Point mutations in a minibinder against histidinol-phosphatase

The starting design was a 76-residue minibinder modelled against a histidinol-phosphatase from Eubacteriales. No experimental measurements were used; all structures and binding effects are computational predictions.

Target sequence: MILADTHTHTAFSTDSTSSPRSQIRQAIRLGLQDFYITDHYDMDFPGEEPSFVFDIPEYFRTLEALKEEYRGQICLHIGIELGLQPHLGKRPEELTASWPFEFVIGSTHVVDQMDPYFPVYWDGKTEQQGLHRYFEDMLENIRSFDCFDSCGHLDYIVRYLPSGRKVNLFAEFGDIIDEILRTLIDRDIALECNTAGFKYGLGHPNPHEDVLIRYRELGGELLTIGSDGHAPEHLAYDFSLLPELLKKLGYRYYTIYKDRRPVFLNLNE

Starting design: MAVIRVSKPDDDWLVLQLGASNIMKEAPTEEDMEILKEVLEEHRDRYRRILERLREDDKEWLKRKGIDVDEILRRR

Backbone model:
């Protein structure tokens, strides 16, 4: 049984209206033992006004108070989802060095300084080219930044394909995906199994099971599990499916983080 | 990560996440869609940039829910 959700959002994220308290109360109702709030922090997110950032002192002030209030009922962990871009320089590392986050997710949401939701990202390139650019930026992020613990939803880009076609990740991008996975392993960065893929109707987690299999084949051991929940009804989405699925894929453990250090938990519990 | 985020009259927020299958699983209530329509019509200049860039399938979905984005963008 999976008793931790390592990827969730609150109203500190631009795309959520759910208070931290409402998310914590739902996590308790679900019987989670370890609950991670990891709101978006996407430096230089494209747009005319700042979005997907929050006031860090207020974040800690609010969440530290809630952590104390709910002590003995659930263990609240204060984390962050960093939106990484290759041009950011030392800013992400300076942020995580300045504040005591317990867990840091590193995600690639923006490619060539554009949001792939918008048609302008795909203009002037084929879908193959646009997908490849995403993986290239992701690889550069993983190589450039030494400030995050888990690689978020590795195949995120497939949600925004203009055609909506199914992508065979290894047939089309196997070489670069292998390089990404080997780099994660070499740098002790976890791979995230994100259940939002089920919520969005993909029929699989993010990343696809083929990537989860390959990570294991290459010797990957650090696997975090997150719902990407933005509302109480999203928390632990389809977690009941994961123990059987992940064991079939060769996993015996999943990973949570305490003060930036991995702790292995048994899937057979 | 494209969203439309609006203030509701009672100091609450309404968020519509775009481009993800999320719309089909988390469709706002009929009341929320009326609020969204009113805010977008009243404050069209604030939302113009995102409205102009919406994918056609999102525009079609919104129109089925009573929000004609192209009409909102036309102004006198």
């Amino acid at each position: 049984m999976i008793l931790a959700d390592t990827h969730t959002h609150t109203a500190f994220s631009t795309d959520s209206t759910s208070s931290p308290r409402s998310q914590i109360r739902q996590a308790i109702r679900l019987g989670l033992q370890d609950f991670y709030i990891t709101d978006h922090y996407d430096m230089d997110f494209p747009g005319e006004e700042p979005s997907f950032v929050f006031d860090i002192p207020e974040y800690f002030r609010t969440l530290e108070a809630l952590k104390e209030e709910y002590r003995g009922q659930i263990c609240l962990h204060i984390g962050i989802e960093l939106g990484l871009q290759p041009h950011l320089g030392k800013r992400p590392e300076e942020l995580t060095a300045s504040w005591p986050f317990e867990f840091v997710i590193g995600s690639t949401h923006v490619v060539d300084q554009m949001d792939p939701y918008f048609p302008v990202y795909w203009d002037g390139k084929t879908e193959q080219q646009g997908l490849h650019r995403y993986f290239e930026d992701m690889l550069e992020n993983i190589r450039s930044f030494d400030c995050f613990d888990s690689c978020g939803h590795l195949d995120y880009i497939v949600r925004y394909l203009p055609s909506g076609r199914k992508v065979n990740l290894f047939a089309e991008f196997g070489d670069i995906i292998d390089e990404i996975l080997r780099t994660l392993i070499d740098r002790d960065i976890a791979l995230e199994c994100n259940t939002a893929g089920f919520k969005y109707g993909l029929g699989h987690p993010n990343p696809h099971e083929d990537v989860l299999i390959r990570y294991r084949e290459l010797g990957g051991e650090l696997l975090t599990i997150g719902s990407d929940g933005h509302a109480p009804e999203h928390l632990a989405y389809d977690f009941s499916l994961l123990p059987e699925l992940l064991k079939k894929l060769g996993y015996r453990y999943y990973t949570i983080y305490k003060d930036r250090r991995p702790v292995f938990l048994n899937l057979n519990e | 990560m494209a969203v439309i985020r609006v203030s509701k009259p009672d100091d609450d927020w309404l968020v519509l996440q775009l481009g993800a299958s999320n719309i089909m699983k988390e469709a706002p209530t009929e009341e929320d869609m009326e609020i969204l329509k009113e805010v977008l019509e009243e404050h069209r200049d604030r939302y113009r940039r995102i409205l102009e860039r919406l994918r056609e399938d999102d525009k079609e979905w919104l129109k089925r829910k009573g929000i004609d984005v192209d009409e909102i963008l036309r102004r006198r």

The binder's M1 lay among target H40, F45, F52 and H109, with backbone hydrogen bonds to D115 and Y156. Its two strands ran along the target loop from T14 to T17. Binder A2, L18, I50, R53, R55 and D58 gathered around target Y117 and F118, while the binder loop from A20 to E26 reached target F198, K199, Y200 and H234. Each mutant was built on, and compared with, the best design so far, called the reference.

Mutant 1. With M to K at position 1, the binder was predicted to grip the target less tightly. Methionine had occupied a largely aromatic pocket lined by target H40, F45, F52 and H109. Lysine has a similar length but ends in a charge, which is probably costly to bury there. The mutant could not be placed reliably, and the starting design remained the reference.

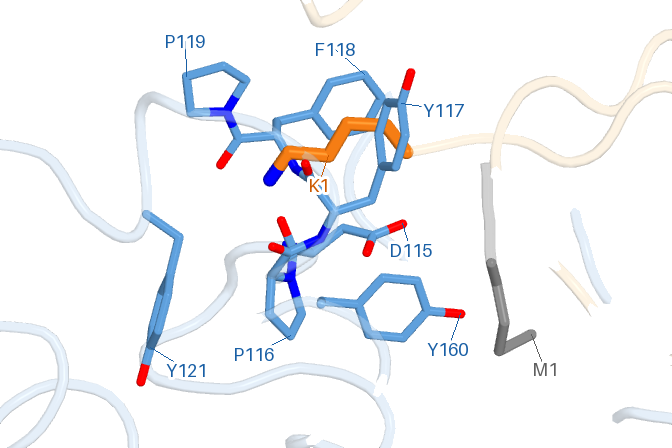
M to K at position 1, overlaid on the reference pose near target D115, Y117, F118 and Y160, with the old side chain gray, the new one orange and target residues blue. Only one of the repeated predictions is pictured each time, with dashes for its possible hydrogen bonds; a bond that most other predictions lack is treated as absent in the text.

Mutant 2. The complex carrying R to V at position 53 was predicted to bind less tightly than the reference. From the binder's second helix, arginine had rested against target F118. Short, branched valine may fail to reach that ring and is also less suited to a helix, although no dependable pose emerged to check this. Arginine was retained.

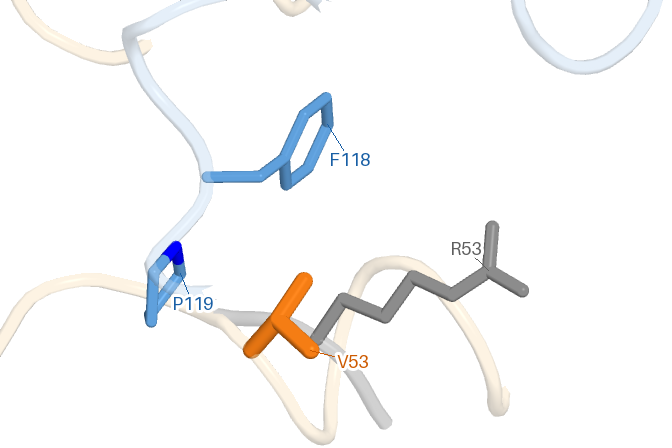
R to V at position 53, with target F118 and P119.

Mutant 3. Once L to K at position 54 was in the sequence, predicted affinity was lower. This loop leucine had only grazed target Y117. A charged group may be unwelcome at the edge of that aromatic patch, but the mutant's position on the target was uncertain. The mutation was dropped.

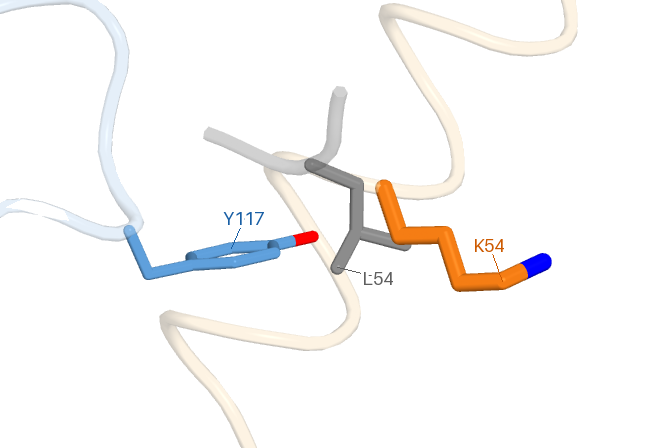
L to K at position 54, overlaid on the reference pose beside target Y117.

Mutant 4. The form with K to I at position 25 had a weaker predicted grip. The loop lysine had hydrogen-bonded to the backbone of target F198 and lain alongside K199. Isoleucine has no side-chain donor, so losing that bond is a plausible cause, though the binding mode was unresolved. The reference was unchanged.

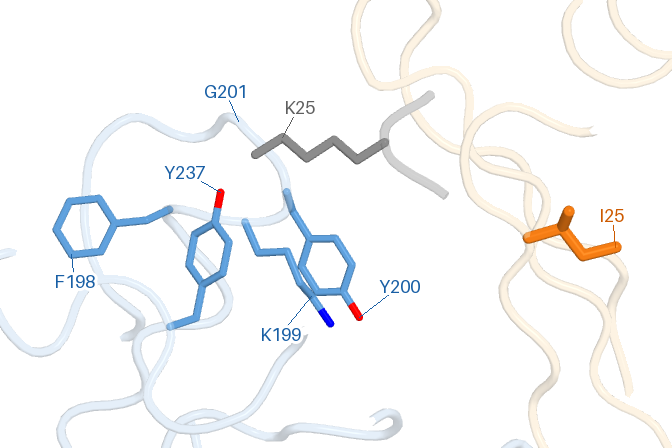
K to I at position 25, overlaid on the reference pose near target F198, K199 and Y200.

Mutant 5. The complex carrying L to M at position 54 was predicted to bind far more tightly than the reference. Where leucine had made only glancing contact, methionine settled against target Y117. Its unbranched side chain reaches farther, and sulfur interacts well with aromatic rings. Since lysine is also long and flexible, the position appeared to favor reach without charge. This mutant became the reference.

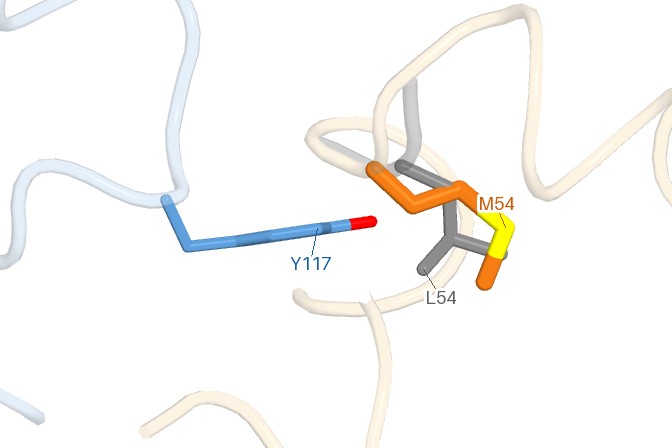
L to M at position 54, beside target Y117.

Mutant 6. With A to P at position 20 in place, predicted affinity was higher. Alanine had touched only target Y200, whereas proline also met R159 and Y160. Its ring offers nonpolar surface to the tyrosines and may stiffen the binder loop. Elsewhere, binder Q17 gained a hydrogen bond to target Y200 and binder E26 leaned against target H234, while binder V3 lost touch with target F52. The mutation was carried forward alongside M54.

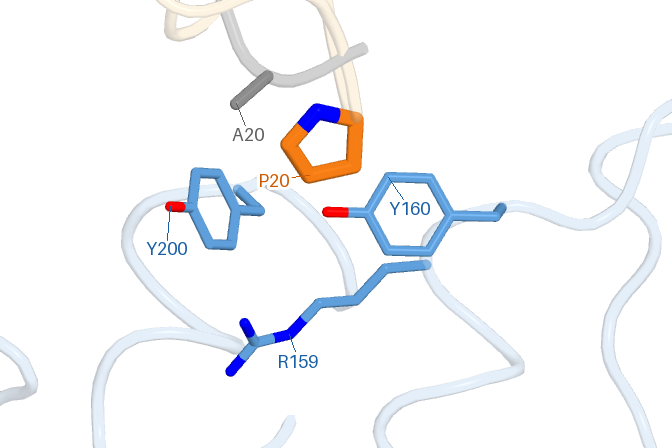
A to P at position 20, with target R159, Y160 and Y200.

Mutant 7. With L to F at position 18, the binder was predicted to hold the target far less tightly. Both side chains lay against target Y117, but the surrounding interface shifted. Binder V3 regained target F52, and binder R5 formed hydrogen bonds to the backbone of target S13 and S16. Meanwhile, binder Q17 lost its bond to target Y200, and binder M24 lost the contacts it made with target K199 and Y200 in the reference. The bulkier ring may have tilted the binder away from that side. Leucine was kept.

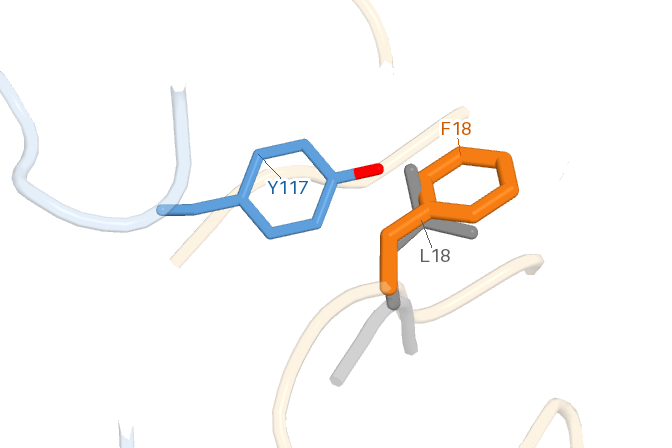
L to F at position 18, beside target Y117.

Mutant 8. The complex combining A to S at position 2, P to V at position 20 and D to S at position 58 was predicted to bind much less tightly. In the reference, A2 sat against target Y117 and F118, P20 against R159, Y160 and Y200, and D58, in the third helix, hydrogen-bonded to Y117. The mutations added polarity beside aromatic rings, removed a loop constraint and shortened a hydrogen-bond partner. No reliable pose was obtained, and this mutant alone could not apportion the loss. None was kept.

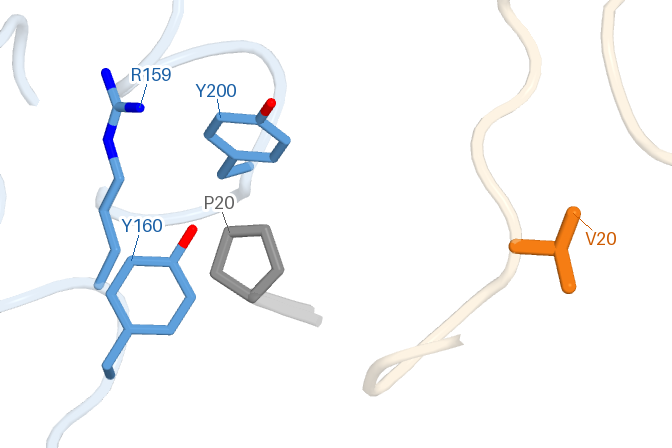
P to V at position 20, overlaid on the reference pose near target R159, Y160 and Y200.

Mutant 9. Once R to M at position 53 was introduced, predicted affinity fell. Methionine preserved the contact with target F118, but binder R49 lost its salt bridge to target E48, and the Q17 bond to target Y200 and the close fit of E26 against target H234 also disappeared. Taken with the valine result, this suggested that nonpolar contact was not enough. Arginine's charged end may interact with the ring or help position the helix, so it stayed.

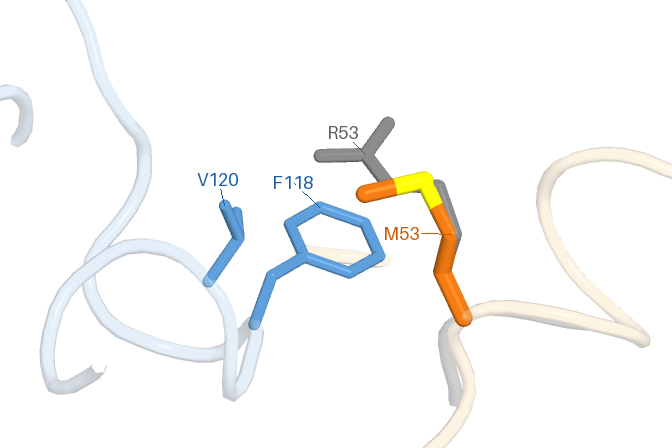
R to M at position 53, with target F118 and V120.

Mutant 10. The form with R to N at position 5, E to M at position 26 and I to L at position 50 had a far weaker predicted grip. R5, in the first strand, had hydrogen-bonded to the backbone of target T14, which the shorter asparagine might not reach. E26 had hydrogen-bonded to target H234, a role methionine fills poorly, and I50 had touched target F118 from the second helix. The mutant had no trustworthy placement, and the effects could not be separated. It was discarded.

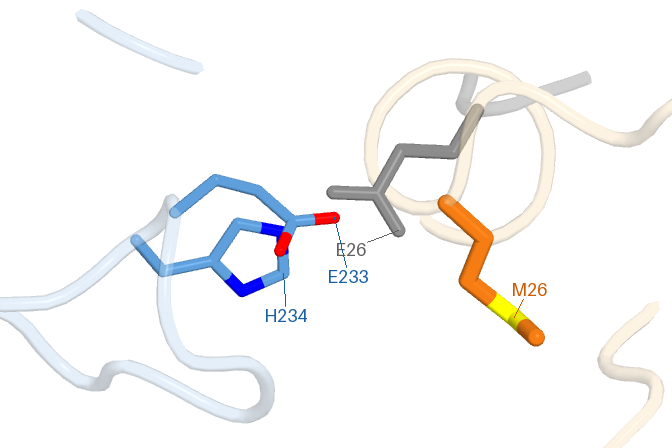
E to M at position 26, overlaid on the reference pose near target E233 and H234.

Mutant 11. The complex combining S to I at position 21, E to R at position 26 and R to L at position 46 was predicted to bind far less tightly. Neither S21, in a loop, nor R46, in the second helix, had a persistent target contact in the reference. Arginine at 26 might have relieved the repulsion between glutamate and nearby target E233, but it cannot accept a hydrogen bond from target H234. The pose was undetermined, and the other mutations could equally have disturbed the binder's fold. The reference stood.

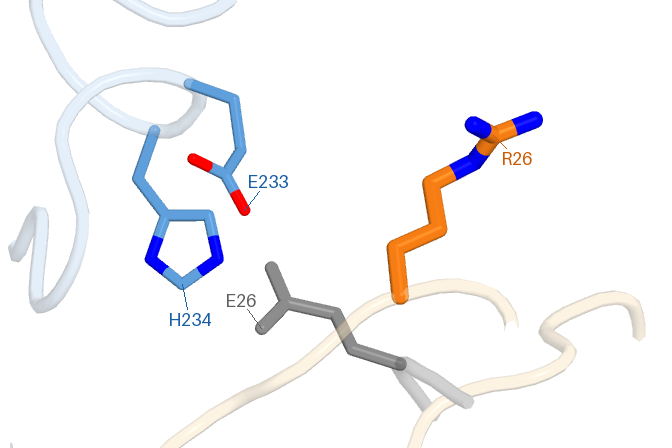
E to R at position 26, overlaid on the reference pose near target E233 and H234.

Mutant 12. With only A to S at position 2 in the sequence, predicted affinity was much lower. Serine still touched target Y117 and F118 and added a hydrogen bond to D115. However, the backbone of binder M1 exchanged its bond to target D115 for one to Y160, and binder E26 no longer pressed against target H234. The hydroxyl may have displaced the N terminus at a cost that its new bond did not repay. This mutation could by itself have accounted for the loss in mutant 8, and it was not retained.

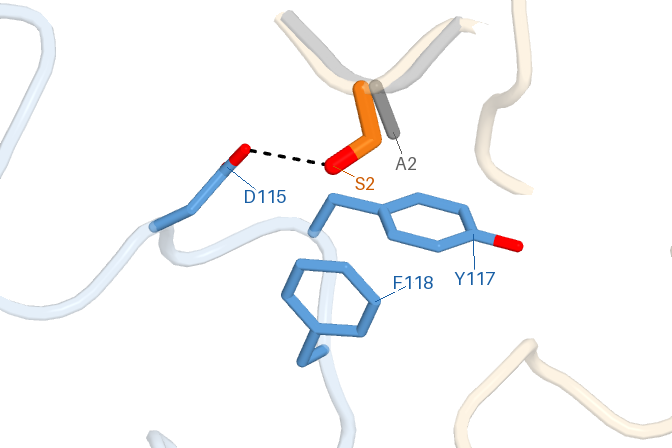
A to S at position 2, with target D115, Y117 and F118.

Mutant 13. With R to I at position 55, the binder was predicted to grip far less tightly. This loop arginine had lain across target Y117 and P119, bonding through its backbone to Y117 and through its side chain to the backbone of Y160. Isoleucine lacks both the reach and the donors for the latter bond, which probably mattered, although no convincing pose was found. Arginine remained.

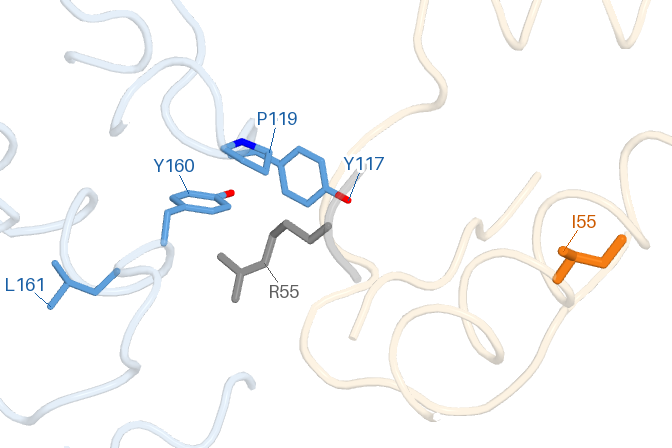
R to I at position 55, overlaid on the reference pose near target Y117, P119, Y160 and L161.

Mutant 14. The complex combining S to K at position 7, W to I at position 13 and M to Y at position 24 was predicted to bind more tightly than the reference. Position 7, in the first strand, made no lasting target contact with either residue. In the second strand, isoleucine fitted against target T17, which tryptophan had only brushed. Y24 gave up methionine's contacts with target K199 and Y200, and the Q17 bond to target Y200 and the close fit of E26 against target H234 were lost. In exchange, binder V3 reached target F52 and binder R5 reached target P50. Better seating of the strands may explain the gain, but no single mutation could be credited. All three entered the reference.

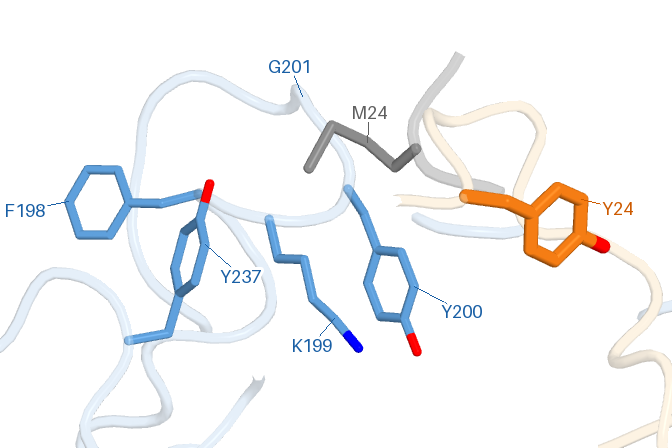
M to Y at position 24, near target F198, K199 and Y200.

Mutant 15. Once P to K at position 9 was in the sequence, predicted affinity was about the same. Neither residue in this loop engaged the target consistently. The contacts of binder V3 with target F52 and of binder R5 with target P50 lapsed with little apparent cost, so they may not have been decisive in mutant 14. Proline was retained.

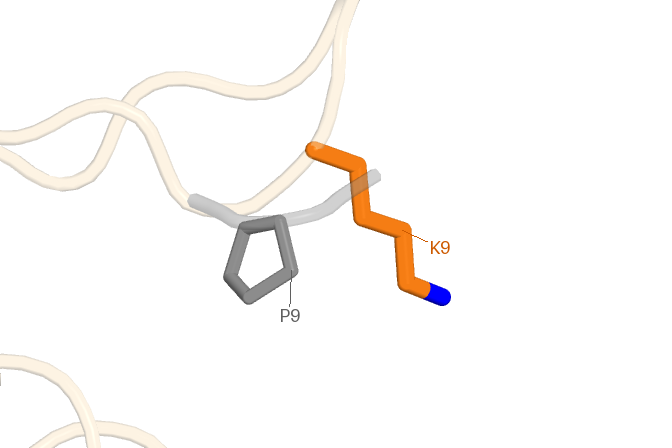
P to K at position 9, with no target residue close enough to be drawn.

The best design overall was mutant 14, which differed from the start by K7, I13, P20, Y24 and M54. Its interface was modelled with confidence, and it was predicted to bind far more tightly than the starting design.

Final design: MAVIRVKKPDDDILVLQLGPSNIYKEAPTEEDMEILKEVLEEHRDRYRRILERMREDDKEWLKRKGIDVDEILRRR

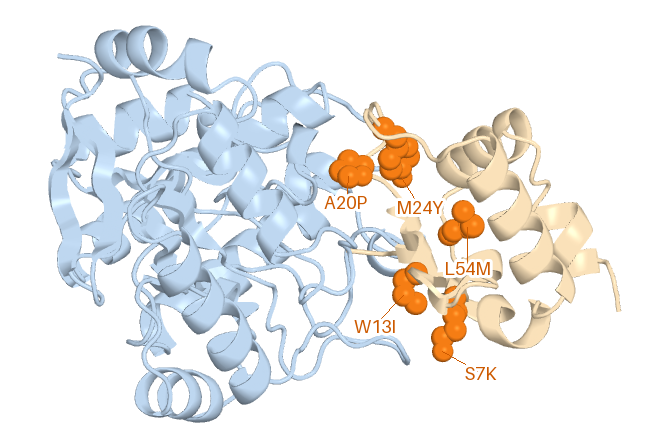
The final complex, with the target pale blue, the binder pale orange and side chains that differ from the start as orange spheres.

The predictions favored a binder that closely surrounded target Y117 and F118, with a small nonpolar alanine at position 2, leucine at 18, a long uncharged methionine at 54, and arginines at 53 and 55, the latter reaching the backbone of target Y160. They also favored methionine at position 1 in the target's aromatic pocket and proline at 20 against target R159, Y160 and Y200. Lysine was preferred to isoleucine at 25, although its contacts did not persist in the final model. Support for R5, I13, E26, I50 and D58 was less direct, because these positions were changed only in combination. The changes to avoid were lysine at 1 or 54, a hydroxyl at 2, an aromatic ring at 18, and nonpolar replacements for the interface arginines at 53 and 55.